Q: What surface of the target does this nanobody cover?

A: A largely polar patch of helices and neighboring loops on MTR2, an mRNA transport regulator from Hanseniaspora. All structures and effects of sequence changes here are computed, not measured.

Q: The target is MNNVDEKTLGFIDLCIKKIILHLDETSNNNKLQEFNNFFVQDPSVLKIIYNTVPYNDSVKFITDYYNIGPPSAHSIESFDFHLIPGLNNIVVSVSCKCKYDESGNDKQGNNINMMGQTGTTKRALLSTAFGVSLQLIIDGNKLIQQQALANTIMAFNYNIVYKPTDSLVSV

The starting nanobody is QVQLVESGGGLVQPRGSLRLSCAASGFTSPIVFMSWYRQAPGKEREMVSTIDLKRDKINYSDSVKGRFTISRDNAKNTVYLHMNSLKPEDTAVYYCNAFSSDGNPWGQGTQVTVSS

Here is the predicted structure of the unmutated complex.
């Protein structure tokens, strides 16, 4: 049944925002565990694509994501969602802008060689905004029944769709 | 197959101490971090502490900071939770969890009861 009332729409909206917040988390193990808990653990169901790289394991994806590149700040430009009749899966499309910290540190506070050389000048500027497209498939029945994201993300497809020409960030 | 076994739970008086152990086995990939969670009757499971197995990174919840200490023995793939100054509010089933690309399993839990 694809019946969604106003309260349920508000809950789905909060869930989508909660997922995006995890993309900006800096190496807090409790938050990594929380993010991993959102994903379906059945590898025959789970589909993750991050910038064209497929993952069949959410722990691997999350570990790589949190170890790669500088801290980020995502801003949601827009999103929409709809239920697929019969299956009650929620298909979500998100358009974001993302800025990266170009200070020379990764998400865990380790120095990364963004300048490529020794004797680096300290950088404190955030990058210009990257364009990001995120598509999700969420188990709507489970999400609504349990009122929580646990084990509901079936597909996660993240793409940088616009890359500013002056950024030092390689993502 | 991957497995976590908790031990060391029991009944203890207020302001007492207890040591929990969690032994990990069957993992072929390195474990990234291990964690203790707890769940009291009628409440949601909550984080107690986490510890990285490769780096010196430890997190505690505010409710246990200063009273509980997490430690590890990497040779045995085992983590410990030393619980001091126990309060009735600490009564819960304590669960161990491992974060690894081999899996993110939970143990069966060990009961800690602090008598009132």

Numbering runs sequentially along each chain, and each variant is compared with the parent, the best design so far. Binder Asp52, in CDR2, hydrogen-bonds to target Asn29. Is Asp52Asn predicted to hold the target more firmly?

A: Yes, more firmly, so it becomes the parent. Asn52 only grazes Asn29, but binder Lys57 gains contact with target Thr26 and hydrogen bonds involving the backbone at Asn29 and Lys107. Removing a nearby negative charge may free that lysine.

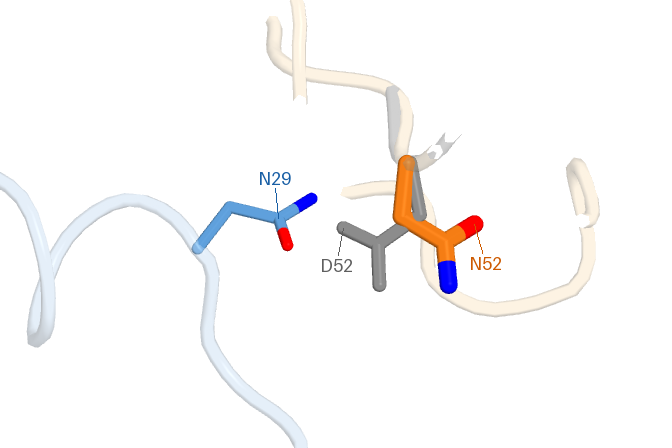
Asp52Asn beside target Asn29, with the old side chain gray, the new one orange and target residues blue. These views use one predicted model apiece and draw its polar contacts as dashes; a bond that most other predictions lack is treated as absent in the text.

Q: Binder Val32, in CDR1, rests against target Thr63 and Tyr66, while Gly103, in CDR3, brushes target Val59. Which way does predicted binding move with Val32Trp and Gly103Val?

A: Sharply downward. Trp32 meets target Asn67 and Gln108 instead, Val103 still only brushes Val59, and binder Lys57 loses target Thr26 and Lys107. Added bulk at either position may be responsible.

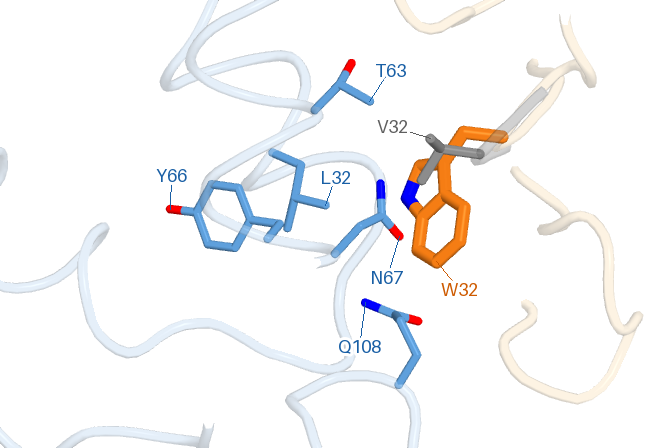
Val32Trp with target Thr63, Tyr66, Asn67 and Gln108.

Q: Binder Ser101, in CDR3, touches target Thr63, as Val32 does. Is weaker binding predicted for Val32Leu with Ser101His?

A: No, better binding is predicted, and both carry forward. The new leucine lightly touches target Leu32, Thr63, Asn67 and Gln108. His101 lies against target Lys60 and Thr63, and binder Asn59 gains a hydrogen bond to target Asn29. Longer reach may help, though neither substitution is isolated.

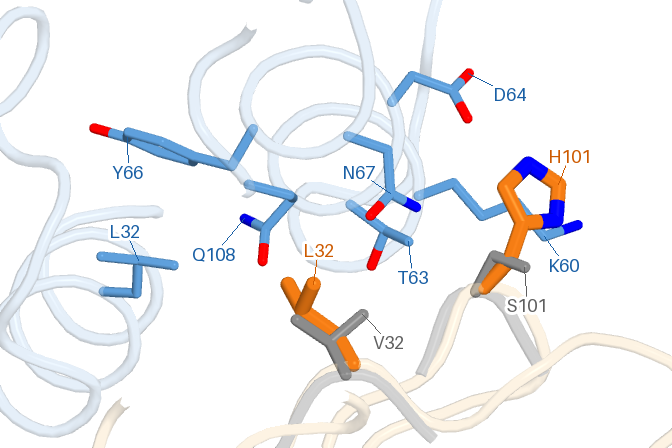
Ser101His and Val32Leu with target Leu32, Lys60, Thr63, Asn67 and Gln108.

Q: Binder Lys57 hydrogen-bonds to the backbone of target Thr26 and Lys107. Binder Asn104, in CDR3, bonds to target Gln33 and touches Val59. Can Lys57Ser with Asn104Trp out-bind the parent in the prediction?

A: No, it falls far short, with no reliable placement on the target. Serine probably lacks lysine's reach, and tryptophan may crowd a small polar site.

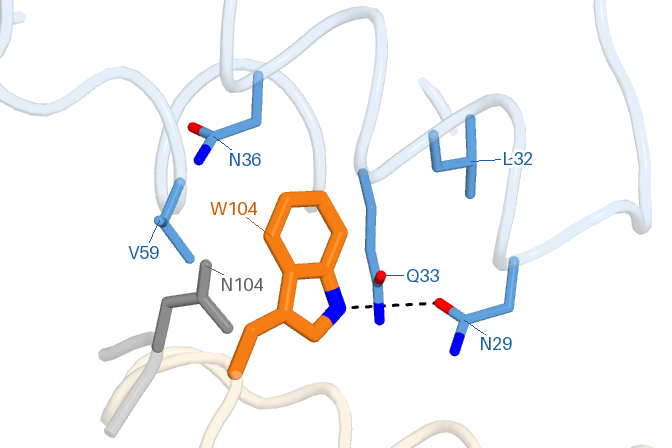
Asn104Trp with target Gln33, Asn36 and Val59.

Q: Binder Phe99, in CDR3, nestles among target Gln33, Asn36, Val59 and Ile62, while Gly103 skims Val59. Is modelled binding tighter or looser after Phe99Leu and Gly103Asn?

A: Much looser, and the docking is uncertain. Leucine may underfill the ring's space, or the loop may need glycine's flexibility.

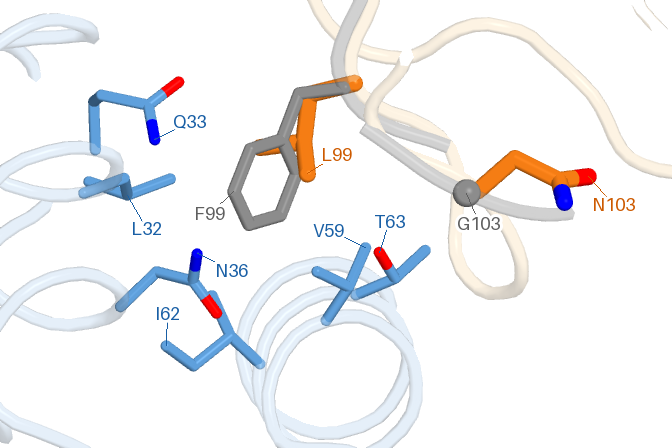
Phe99Leu and Gly103Asn, overlaid on the earlier pose, with target Gln33, Asn36, Val59 and Ile62.

Q: How would Lys57Leu alone, replacing the binder's link to target Thr26 and Lys107, change the predicted interaction?

A: It would weaken it greatly. Leu57 touches target Ser27 and Asn29 and keeps its backbone bond to Asn29, but the bonds to Thr26 and Lys107 vanish. Leucine has no amino group to offer backbone carbonyls, which likely explains the loss.

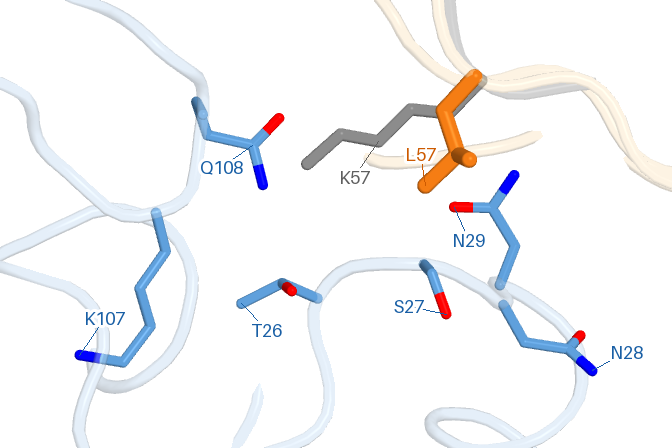
Lys57Leu with target Thr26, Ser27, Asn29 and Lys107.

Q: Binder Ser35, in CDR1, has no steady target contact, and His101 meets target Lys60 and Thr63. Do Ser35Gly and His101Arg leave the target more firmly bound in the prediction?

A: Yes, and this becomes the parent. Arg101 keeps those contacts and forms a salt bridge with target Asp64, despite Lys60's like charge nearby. Binder Leu32 and Tyr37 settle against target Leu32 and Asn30, respectively, and binder Asn59 bonds to target Ser27's backbone. The salt bridge is a plausible cause, but Gly35, though still out of contact, may contribute.

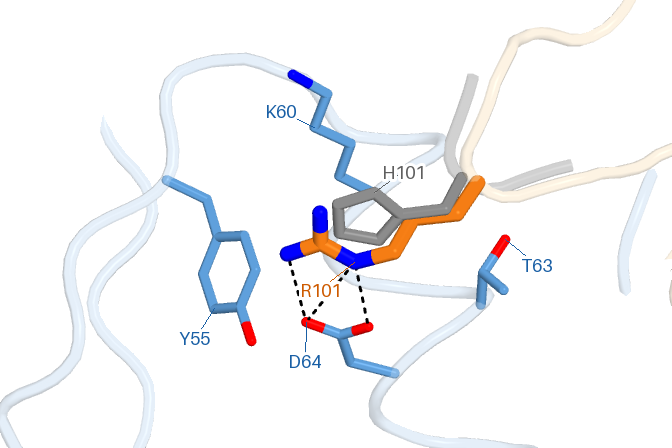
His101Arg with target Lys60, Thr63 and Asp64.

Q: Binder Leu32 now leans on target Leu32 and Gln108, and Ser100, in CDR3, grazes target Val59 and Thr63. Where does computed binding go with Leu32Pro and Ser100Pro?

A: Steeply downward, with no dependable pose. Proline restricts the backbone and removes its amide hydrogen, so either loop may be distorted.

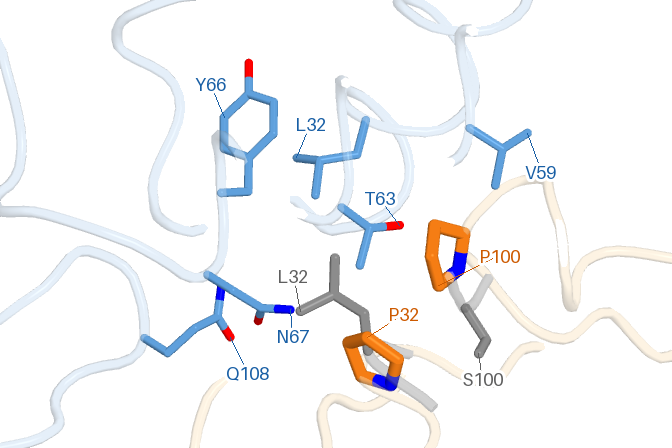
Leu32Pro and Ser100Pro, overlaid on the earlier pose, with target Leu32, Val59, Thr63 and Gln108.

Q: Would one expect Phe99Thr alone, replacing the binder's ring beside target Val59 and Ile62, to bind less well?

A: Yes, far weaker binding is predicted, and the complex is poorly defined. A small polar side chain presumably cannot cover that partly hydrophobic patch.

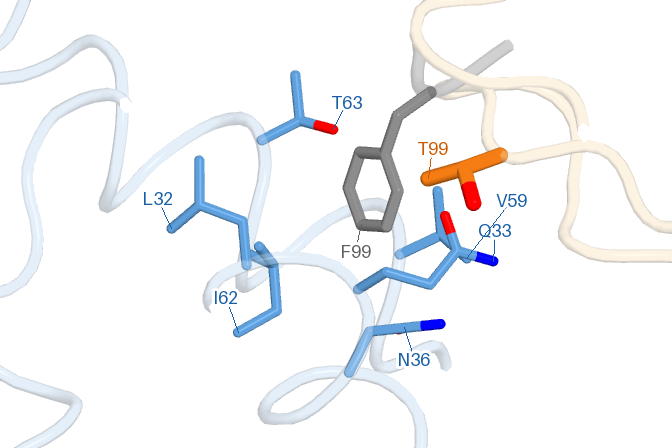
Phe99Thr with target Gln33, Asn36, Val59 and Ile62.

Q: Binder Leu32 touches target Leu32 and Gln108, while Asn52 skims target Asn29 and Gln108. Can reverting both, with Leu32Val and Asn52Asp, beat the parent's predicted binding?

A: No, it falls well short. Val32 only brushes target Thr63. Asp52 regains its bond to Asn29 and binder Arg55 engages Gln108, but Lys57 loses everything it gained with Asp52Asn. That fits aspartate diverting the lysine, although the shorter valine may also cost something.

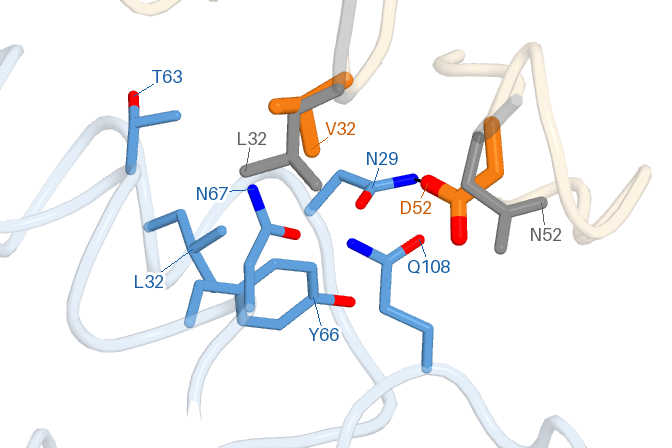
Leu32Val and Asn52Asp with target Asn29, Leu32, Thr63 and Gln108.

Q: Binder Thr50, in CDR2, touches and hydrogen-bonds to target Asn29, while Ser100 lies at the edge of target Val59 and Thr63. Is predicted binding tighter or looser after Thr50Ala and Ser100Asp?

A: Far looser. The binder shifts, putting Ala50 against target Ile68 and Asp100 faintly against target Tyr100. Binder Leu32, Tyr37 and Lys57 all lose contacts. The missing hydroxyl or the new charge could be what dislodges it.

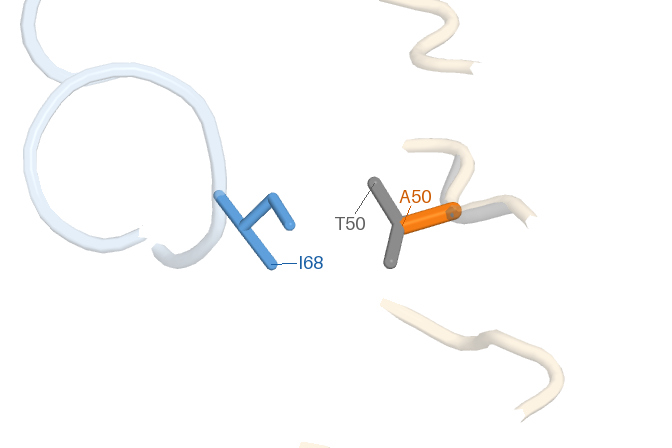
Thr50Ala beside target Ile68, with the old binder overlaid on the new pose.

Q: Binder Asn104 bonds to target Gln33 and touches Val59. How would Asn104Glu change the modelled interaction?

A: It would weaken it severely, leaving no trustworthy pose. Glutamate is longer, charged and unable to donate a side-chain hydrogen bond, so the site may need a compact neutral amide.

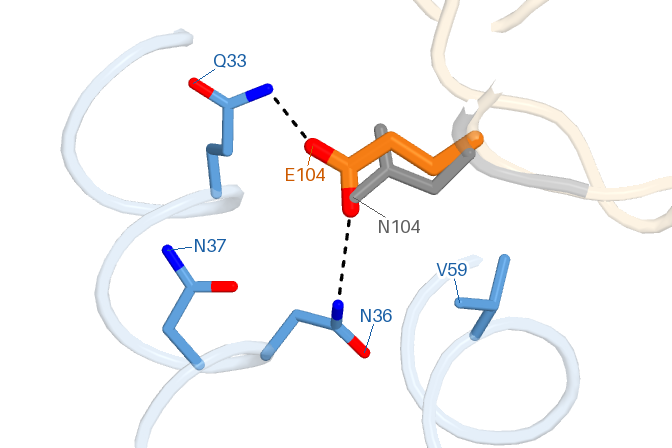
Asn104Glu with target Gln33, Asn36 and Val59.

Q: Binder Lys57 grips the backbone of target Thr26 and Lys107, and Arg101 pairs with target Asp64. Are Lys57Ser and Arg101Asn predicted to give a firmer hold?

A: No, a much less firm one. Ser57 just brushes target Ser27 and Asn29, and binder Arg55 takes over the backbone bonds. Asn101 touches target Thr63 and hydrogen-bonds to Asp64, without a salt bridge. Binder Leu32 and Tyr37 also lose packing, so these replacement bonds seem insufficient.

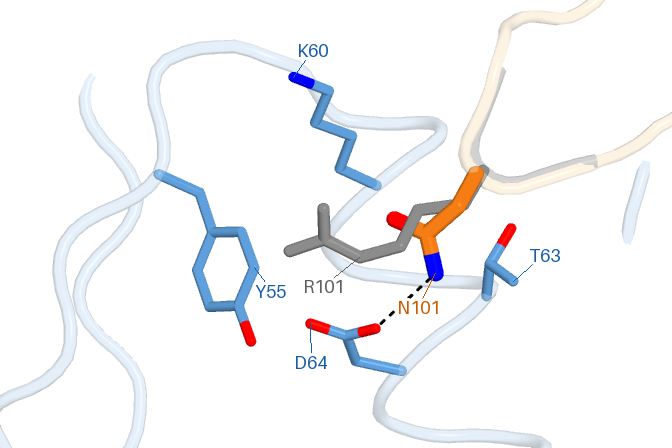
Arg101Asn with target Lys60, Thr63 and Asp64.

Q: Binder Phe99 and Asn104 both contact target Gln33 and Val59. Which direction does predicted binding take with Phe99Ile and Asn104Tyr?

A: Far downward. The binder adopts a different pose, where neither new residue keeps steady contact. A ring at 104 apparently cannot replace the one at 99, and either substitution could be disruptive.

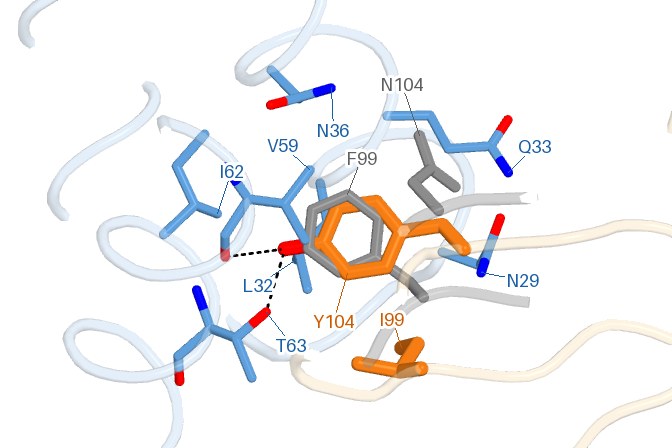
Phe99Ile and Asn104Tyr with target Gln33, Asn36, Val59 and Ile62.

Q: Binder Phe33, in CDR1, lies against target Asn29 and Leu32, while Asp56, in CDR2, has no lasting contact. Is poorer binding expected from Phe33Arg with Asp56Gln?

A: Yes, much poorer binding is expected, and no convincing arrangement emerges. A charge may suit that leucine badly, though Gln56 could also alter its loop.

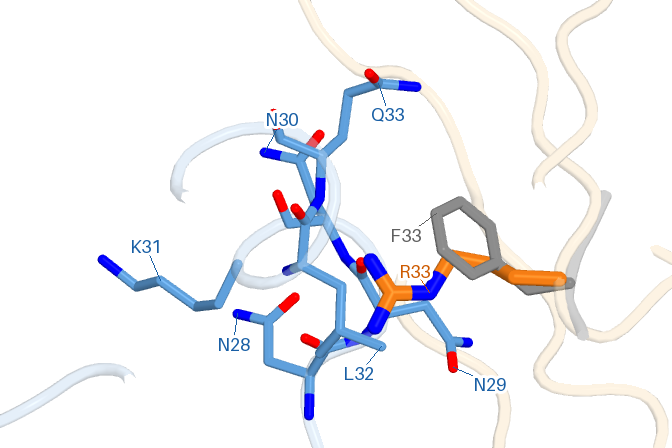
Phe33Arg, overlaid on the earlier pose, with target Asn29 and Leu32.

Q: Binder Thr50 bonds to target Asn29, and Lys54, in CDR2, to target Gly109's backbone. Can Thr50His with Lys54His out-bind the parent computationally?

A: No, it falls far short. His50 touches Asn29 without bonding, and His54 merely grazes target Gln108 and Asn110. Binder Tyr37 loses packing against target Asn30, and Lys57 its backbone bond to Asn29. The rings probably cannot reproduce the original hydrogen-bond geometry.

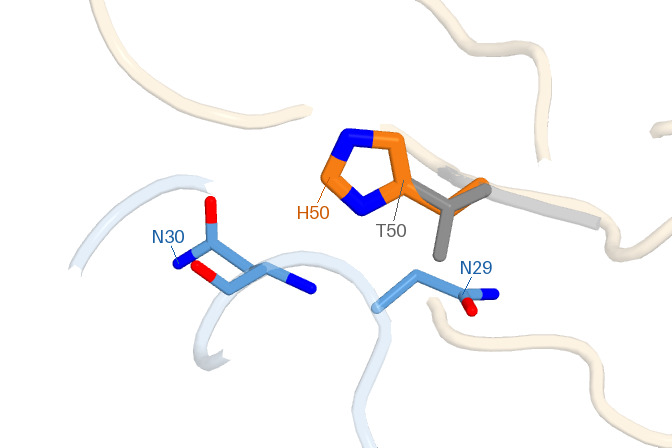
Thr50His with target Asn29 and Asn30.

Q: Which design ranks best overall?

A: The one carrying Val32Leu, Ser35Gly, Asp52Asn and Ser101Arg, with a confidently modelled interface and far better predicted binding than the start. Its sequence is QVQLVESGGGLVQPRGSLRLSCAASGFTSPILFMGWYRQAPGKEREMVSTINLKRDKINYSDSVKGRFTISRDNAKNTVYLHMNSLKPEDTAVYYCNAFSRDGNPWGQGTQVTVSS

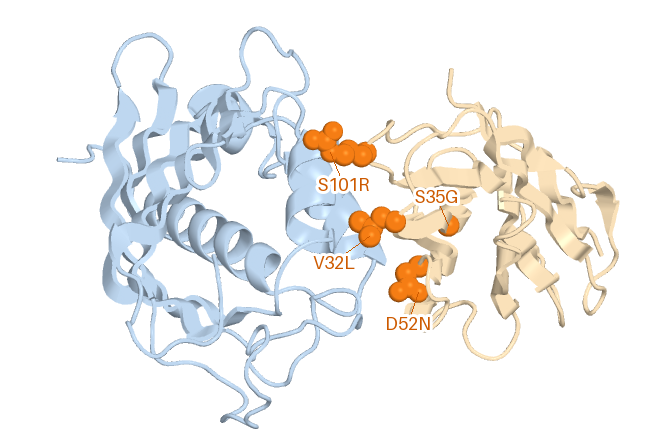
The final complex, with the target pale blue, the binder pale orange and the substituted side chains as orange spheres.

Q: What does this target want from a binder?

A: The predictions favor hydrogen bonding to its loops alongside well-fitted packing on its helices. Single substitutions give the clearest evidence: binder Phe99 supplies a ring against target Val59 and Ile62, Asn104 a compact amide for target Gln33, and Lys57 a long donor for the backbone of target Thr26 and Lys107, apparently helped by neutral Asn52.

Paired substitutions suggest, less certainly, binder Arg101 opposite target Asp64, hydrophobic Leu32 and Phe33 against target Leu32, Thr50's hydroxyl at target Asn29, and Lys54 at target Gly109. Binder Tyr37, Met47, Asn59 and Asn97 also make contact but remain untested.

The predictions argue against aspartate at binder position 52, shortening Lys57, removing Phe99's ring, and enlarging or charging Asn104. Prolines at 32 and 100 and replacements for Gly103 also look unfavorable, though they appear only in pairs.